# Designing a minibinder for a Palaemonidae thiol reductase-like protein

The target is the gamma-interferon-inducible lysosomal thiol reductase-like protein from Palaemonidae.

Target sequence: MEFCVLTSLCLAAQVQSYTSSSNKNKLITMKLYLLMLVAASSVQAFKLKEDKVKVLLYDDPDCHWCQLFMTEQLQPTFKEIGDIMEVEVNTYGFTQEPYEAGEFINNRIMECAQLYTSDTGVFLDFAACFMPDPHDGSGCASKFGIDWNTISTCAEGDEGINLLHEAGVREDAQEPVVWFYPWIAINGVGPNTEAQDNLKAEVCKAYTGTPPPACST

Starting binder: MIIRIILKGDELFVKIRKDSNYRPIKAEKLTPEEVEKVEALLEKGIATGNATKVGRSYVVKNASEEYLAELEALLLEVSGEKVPLSKF

Every structure and binding effect described here is computed rather than measured.

## Design 1: K26L

Could K26L boost the binder's affinity for the target?

Prediction: No, it likely reduces binding. On the binder's third strand, K26 lies against target W179, which leucine only grazes. Lysine's longer chain may reach the indole ring more easily. The parent sequence, meaning the best so far, remains the starting binder.

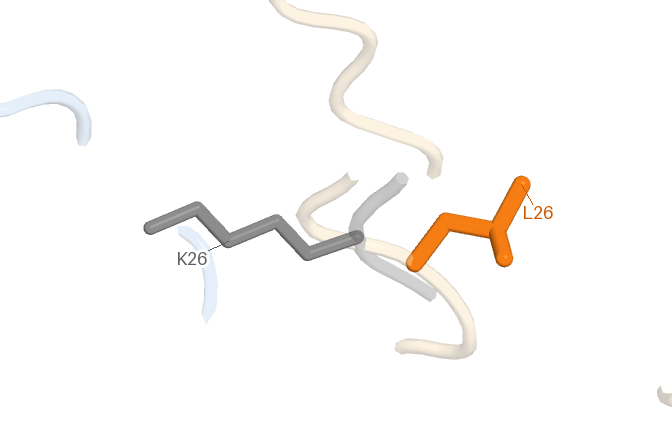
Close-up of K26L with no target residue near enough to draw; in these views the old side chain is gray, the new one orange and any target residues blue. Throughout, dashed lines are the polar contacts of just the one model drawn; the text counts only contacts that most of the models share.

## Design 2: V14D

Is V14D a favourable change for binding?

Prediction: No, strongly unfavourable, with no reliable binding pose. V14, on the second strand, hardly meets target W179, so contacts explain little. Its neighbours on either side face the target, suggesting that it points into the binder's core, where a charge could upset the fold.

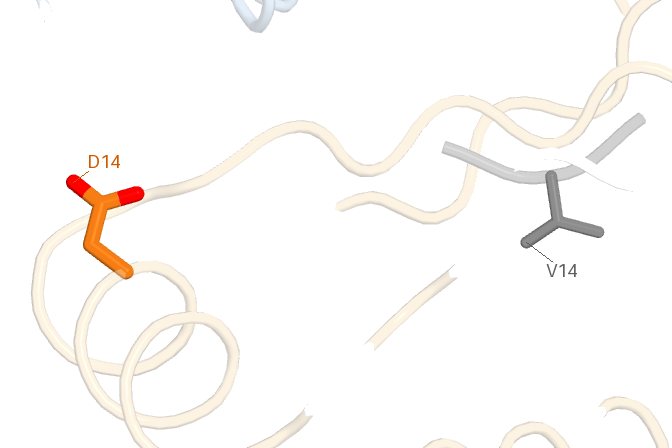
Close-up of V14D, with no target residue near enough to draw.

## Design 3: R56F

How does binding shift, if at all, with R56F?

Prediction: It shifts sharply downward, and the binder's placement becomes uncertain. From a binder loop, R56 forms a salt bridge with target E175, rests against D172 and hydrogen-bonds to the backbone of D172 and Q174. Phenylalanine has neither charge nor side-chain donors, which probably makes it a poor partner for this acidic patch.

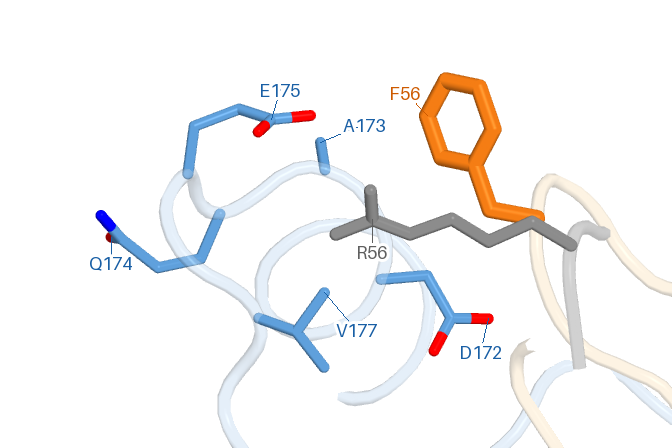
R56F beside target D172, Q174 and E175.

## Design 4: F13R

Does F13R represent an improvement in binding?

Prediction: No, a large regression, with no convincing complex. F13, on the second strand, nestles against target V177 and W179. Arginine suits acidic surfaces, but here it presumably puts a charge where a nonpolar ring is needed.

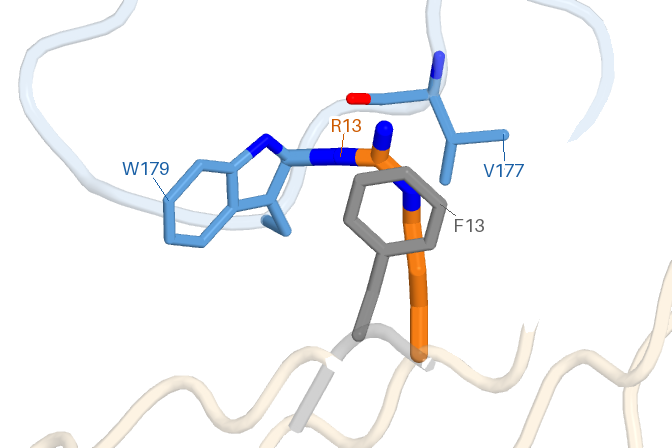
F13R beside target V177 and W179.

## Design 5: F13E

Could F13E strengthen binding?

Prediction: No, it likely weakens binding greatly, again without a dependable pose. Since either charge is costly here, the likely common cause is losing phenylalanine's hydrophobic fit against target V177 and W179.

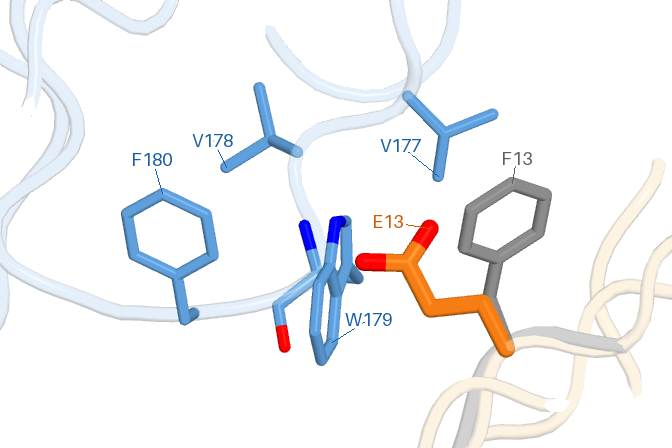
F13E beside target V177, V178, W179 and F180.

## Design 6: R56N

Would R56N be a favourable substitution?

Prediction: No, unfavourable. Asparagine still hydrogen-bonds to the backbone of target D172, but gives up the packing on that residue, the bond to Q174 and the salt bridge with E175. A short, neutral amide seems to do only part of arginine's job, and a new contact between binder I6 and target V177 does not make up the difference.

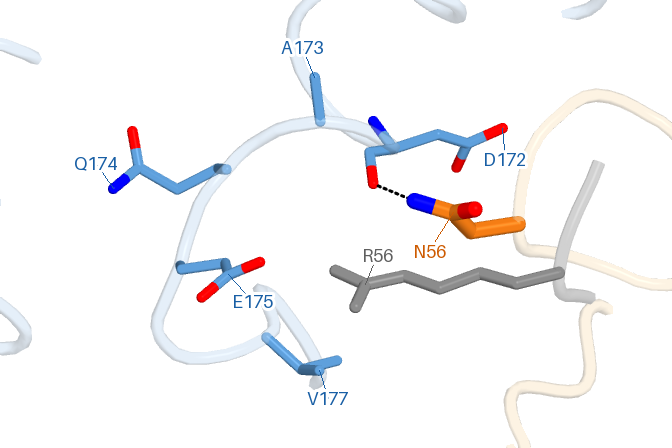
R56N beside target D172, Q174 and E175.

## Design 7: R56K

Which way, if any, does R56K move binding?

Prediction: It moves downward. Lysine preserves the contacts with target D172 and E175 but misses the Q174 backbone. The decline comes even though binder I6 now meets target V177 and binder T52 hydrogen-bonds to target Q96. Positive charge alone appears insufficient: arginine's broad guanidinium group can serve several acceptors at once.

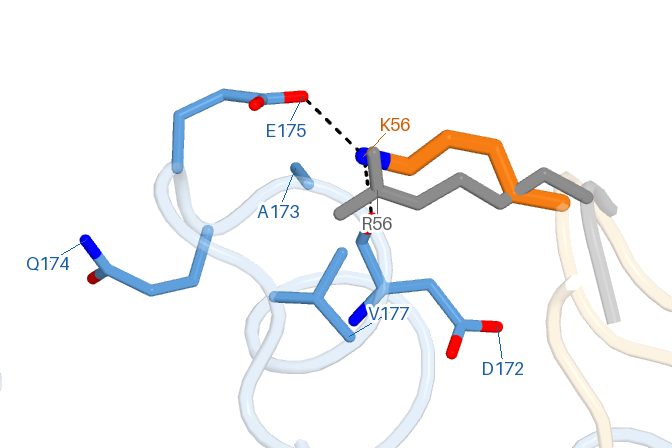
R56K beside target D172, Q174 and E175.

## Design 8: V59Q

Is V59Q an improvement on the parent sequence?

Prediction: No, binding is about the same. V59, on the fifth strand, touches target Q96. The longer glutamine also reaches F94, and binder R4 settles against target Y92. This position seems to tolerate a polar side chain without profiting from it, and valine stays.

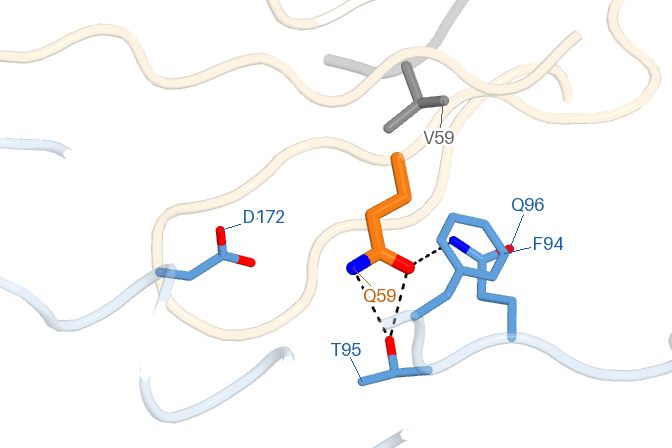
V59Q beside target F94, T95 and Q96.

## Design 9: Y22A

Might Y22A raise affinity?

Prediction: No, it likely lowers it. Y22, in a binder loop, hydrogen-bonds to target D60 and lies against D60, F94 and Y181. Alanine scarcely reaches D60, so losing the polar ring probably explains the drop. Elsewhere, binder R4 and T52 gain polar contacts, while R56 stops packing against target D172.

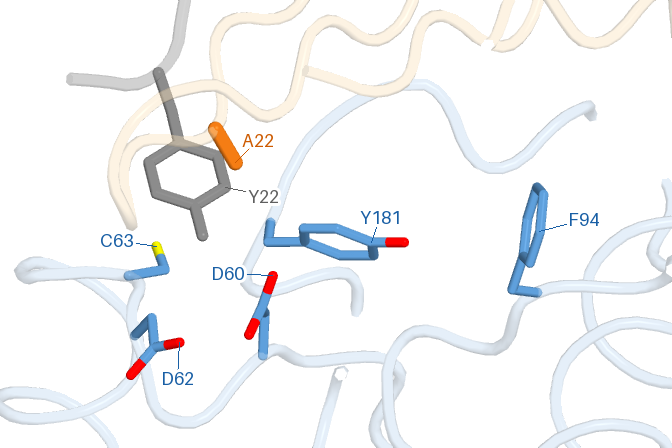
Y22A beside target D60, F94 and Y181.

## Design 10: R56D

Does R56D favour binding?

Prediction: No, it is strongly unfavourable. Arginine's bonds to the target vanish, and aspartate only brushes D172. Placing a negative charge near target D172 and E175 probably adds repulsion. Binder R4 picks up a salt bridge with D172, without rescuing the design.

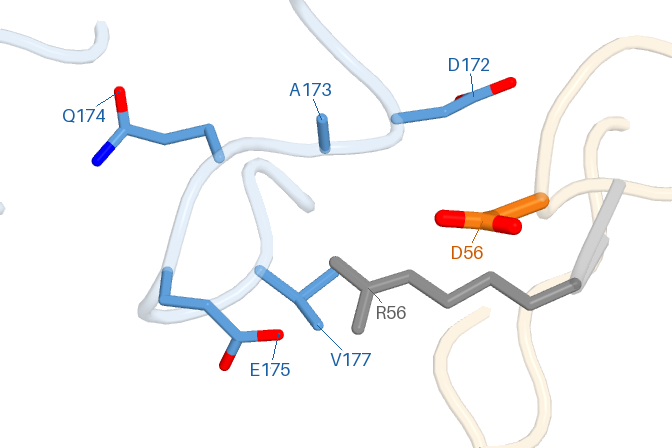
R56D beside target D172, Q174 and E175.

## Design 11: S57Y

How does binding respond to S57Y?

Prediction: It hardly shifts. S57, on the fifth strand, makes little contact with target D172. Tyrosine leans on that residue and hydrogen-bonds to E171, while binder R4 gains contact with target Y92. Why these additions bring no benefit is unclear, and serine stays.

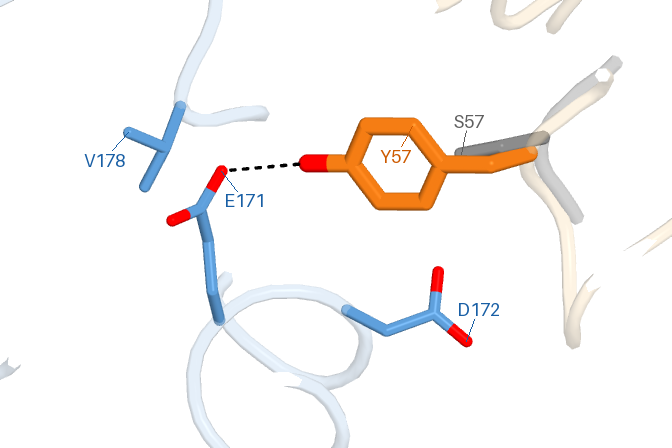
S57Y beside target E171, D172 and V178.

## Design 12: K26P

Does K26P improve binding?

Prediction: No, a regression. Proline keeps lysine's contact with target W179, and binder R4 gains a salt bridge with target D172, so the contacts do not explain the decline. Proline lacks a backbone NH and may strain the strand. Together with K26L, this suggests that lysine offers something a compact nonpolar residue cannot, perhaps its reach or its charge.

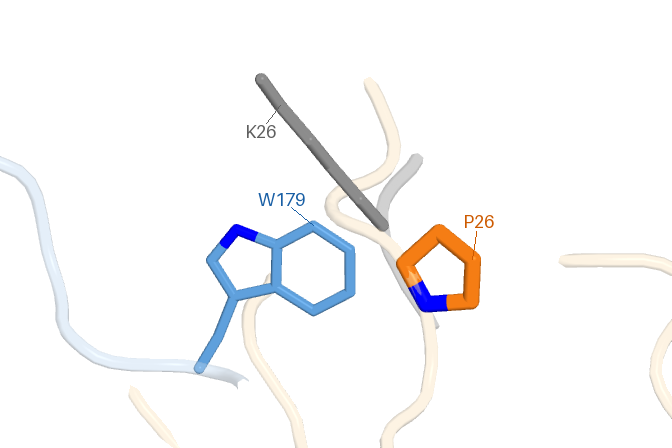
K26P beside target W179.

## Design 13: Y22H

Could Y22H tighten binding?

Prediction: Yes, it likely does. Histidine keeps tyrosine's hydrogen bond to target D60 and its packing against D60 and Y181, while trading F94 for Y92. Binder R4 also comes to rest on Y92. A smaller polar ring may fit this site better while supplying what alanine lacked. Y22H joins the parent sequence.

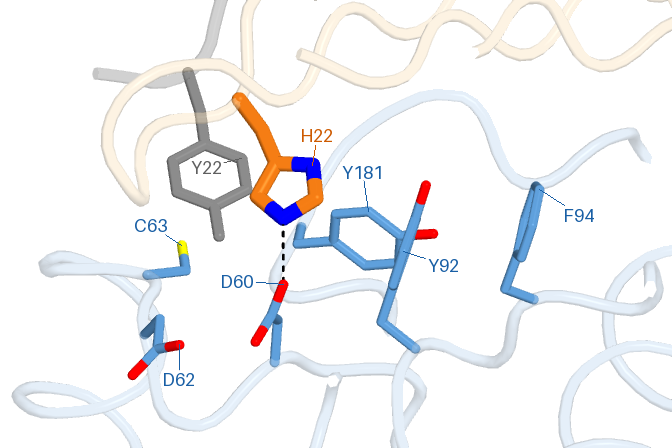
Y22H beside target D60, Y92, F94 and Y181.

## Design 14: R4D

Is R4D favourable when added to Y22H?

Prediction: Yes, favourable. In the parent sequence, R4 on the first strand touches target Y92, hydrogen-bonds to the G93 backbone and forms a salt bridge with E171. Aspartate retains only the Y92 contact and adds a hydrogen bond to that residue. Binder K15, R17 and S20 also lose contacts, with target V178, F104 and D62 respectively.

A short acceptor may suit Y92, or ease the crowding of positive charge near binder K15 and R17, but the contacts alone do not account for the gain. The parent sequence becomes R4D+Y22H.

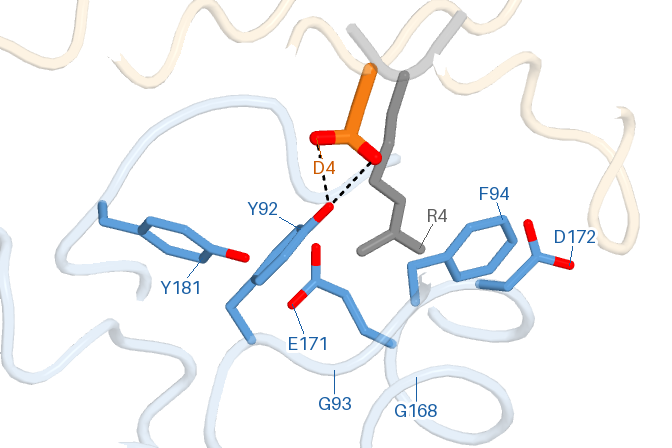
R4D beside target Y92, G93 and E171.

## Design 15: V54D

What happens to binding with V54D?

Prediction: It shifts upward. V54, on the fourth strand, rests against target F94. Aspartate keeps that contact, packs against T95 and hydrogen-bonds to the T95 side chain and the backbone of T95, Q96 and E97. Binder G55 adds a backbone hydrogen bond to T95, and binder R17 regains target F104.

A carboxylate is a good acceptor for a loop's backbone NH groups, and this probably outweighs the like charge of nearby target E97. V54D is kept.

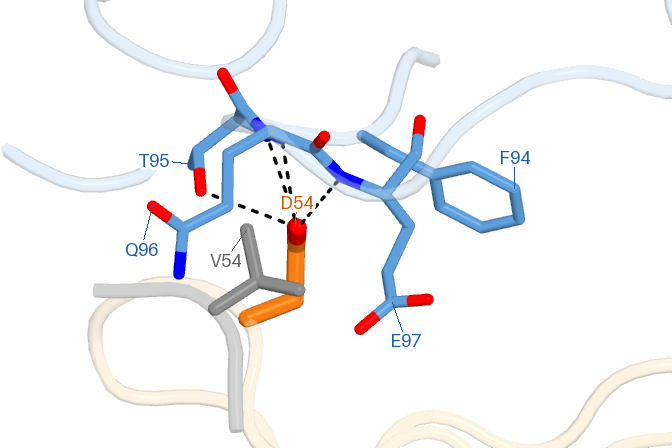
V54D beside target F94, T95, Q96 and E97.

## The resulting binder

The best design overall is R4D+Y22H+V54D, predicted to bind far better than the starting binder, with a confidently modelled interface.

Final sequence: MIIDIILKGDELFVKIRKDSNHRPIKAEKLTPEEVEKVEALLEKGIATGNATKDGRSYVVKNASEEYLAELEALLLEVSGEKVPLSKF

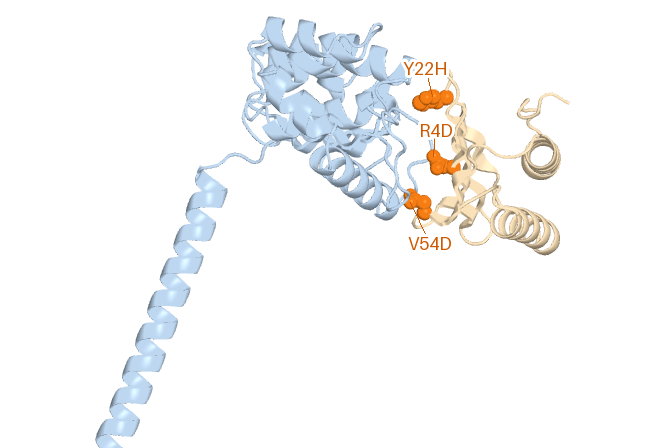
The whole final complex, with the target pale blue, the binder pale orange and the side chains that differ from the start as orange spheres.

## What does this target want from a binder?

The predictions favour a hydrophobic ring at binder position 13, against target V177 and W179, and arginine at 56, against the target's D172 to E175 stretch. Lysine is preferred at 26, beside target W179. At 22, near target D60, they favour a polar ring, with histidine ahead of tyrosine. Aspartate is favoured at 4 and 54, where it can accept hydrogen bonds from target Y92 and the T95 to E97 loop, so an acidic target need not be met only with positive charge.

In the final model, binder K8, K15, R17 and K61 also pair with target E175, E171, D60 and E103 respectively, and binder P24 lies against target W179 and F180, although none of these positions was varied.

The predictions argue against charge at 13, aspartate at 14, leucine or proline at 26, alanine at 22 and every replacement tried at 56, especially phenylalanine and aspartate. Tyrosine at 57 and glutamine at 59 add contacts without any predicted gain in binding.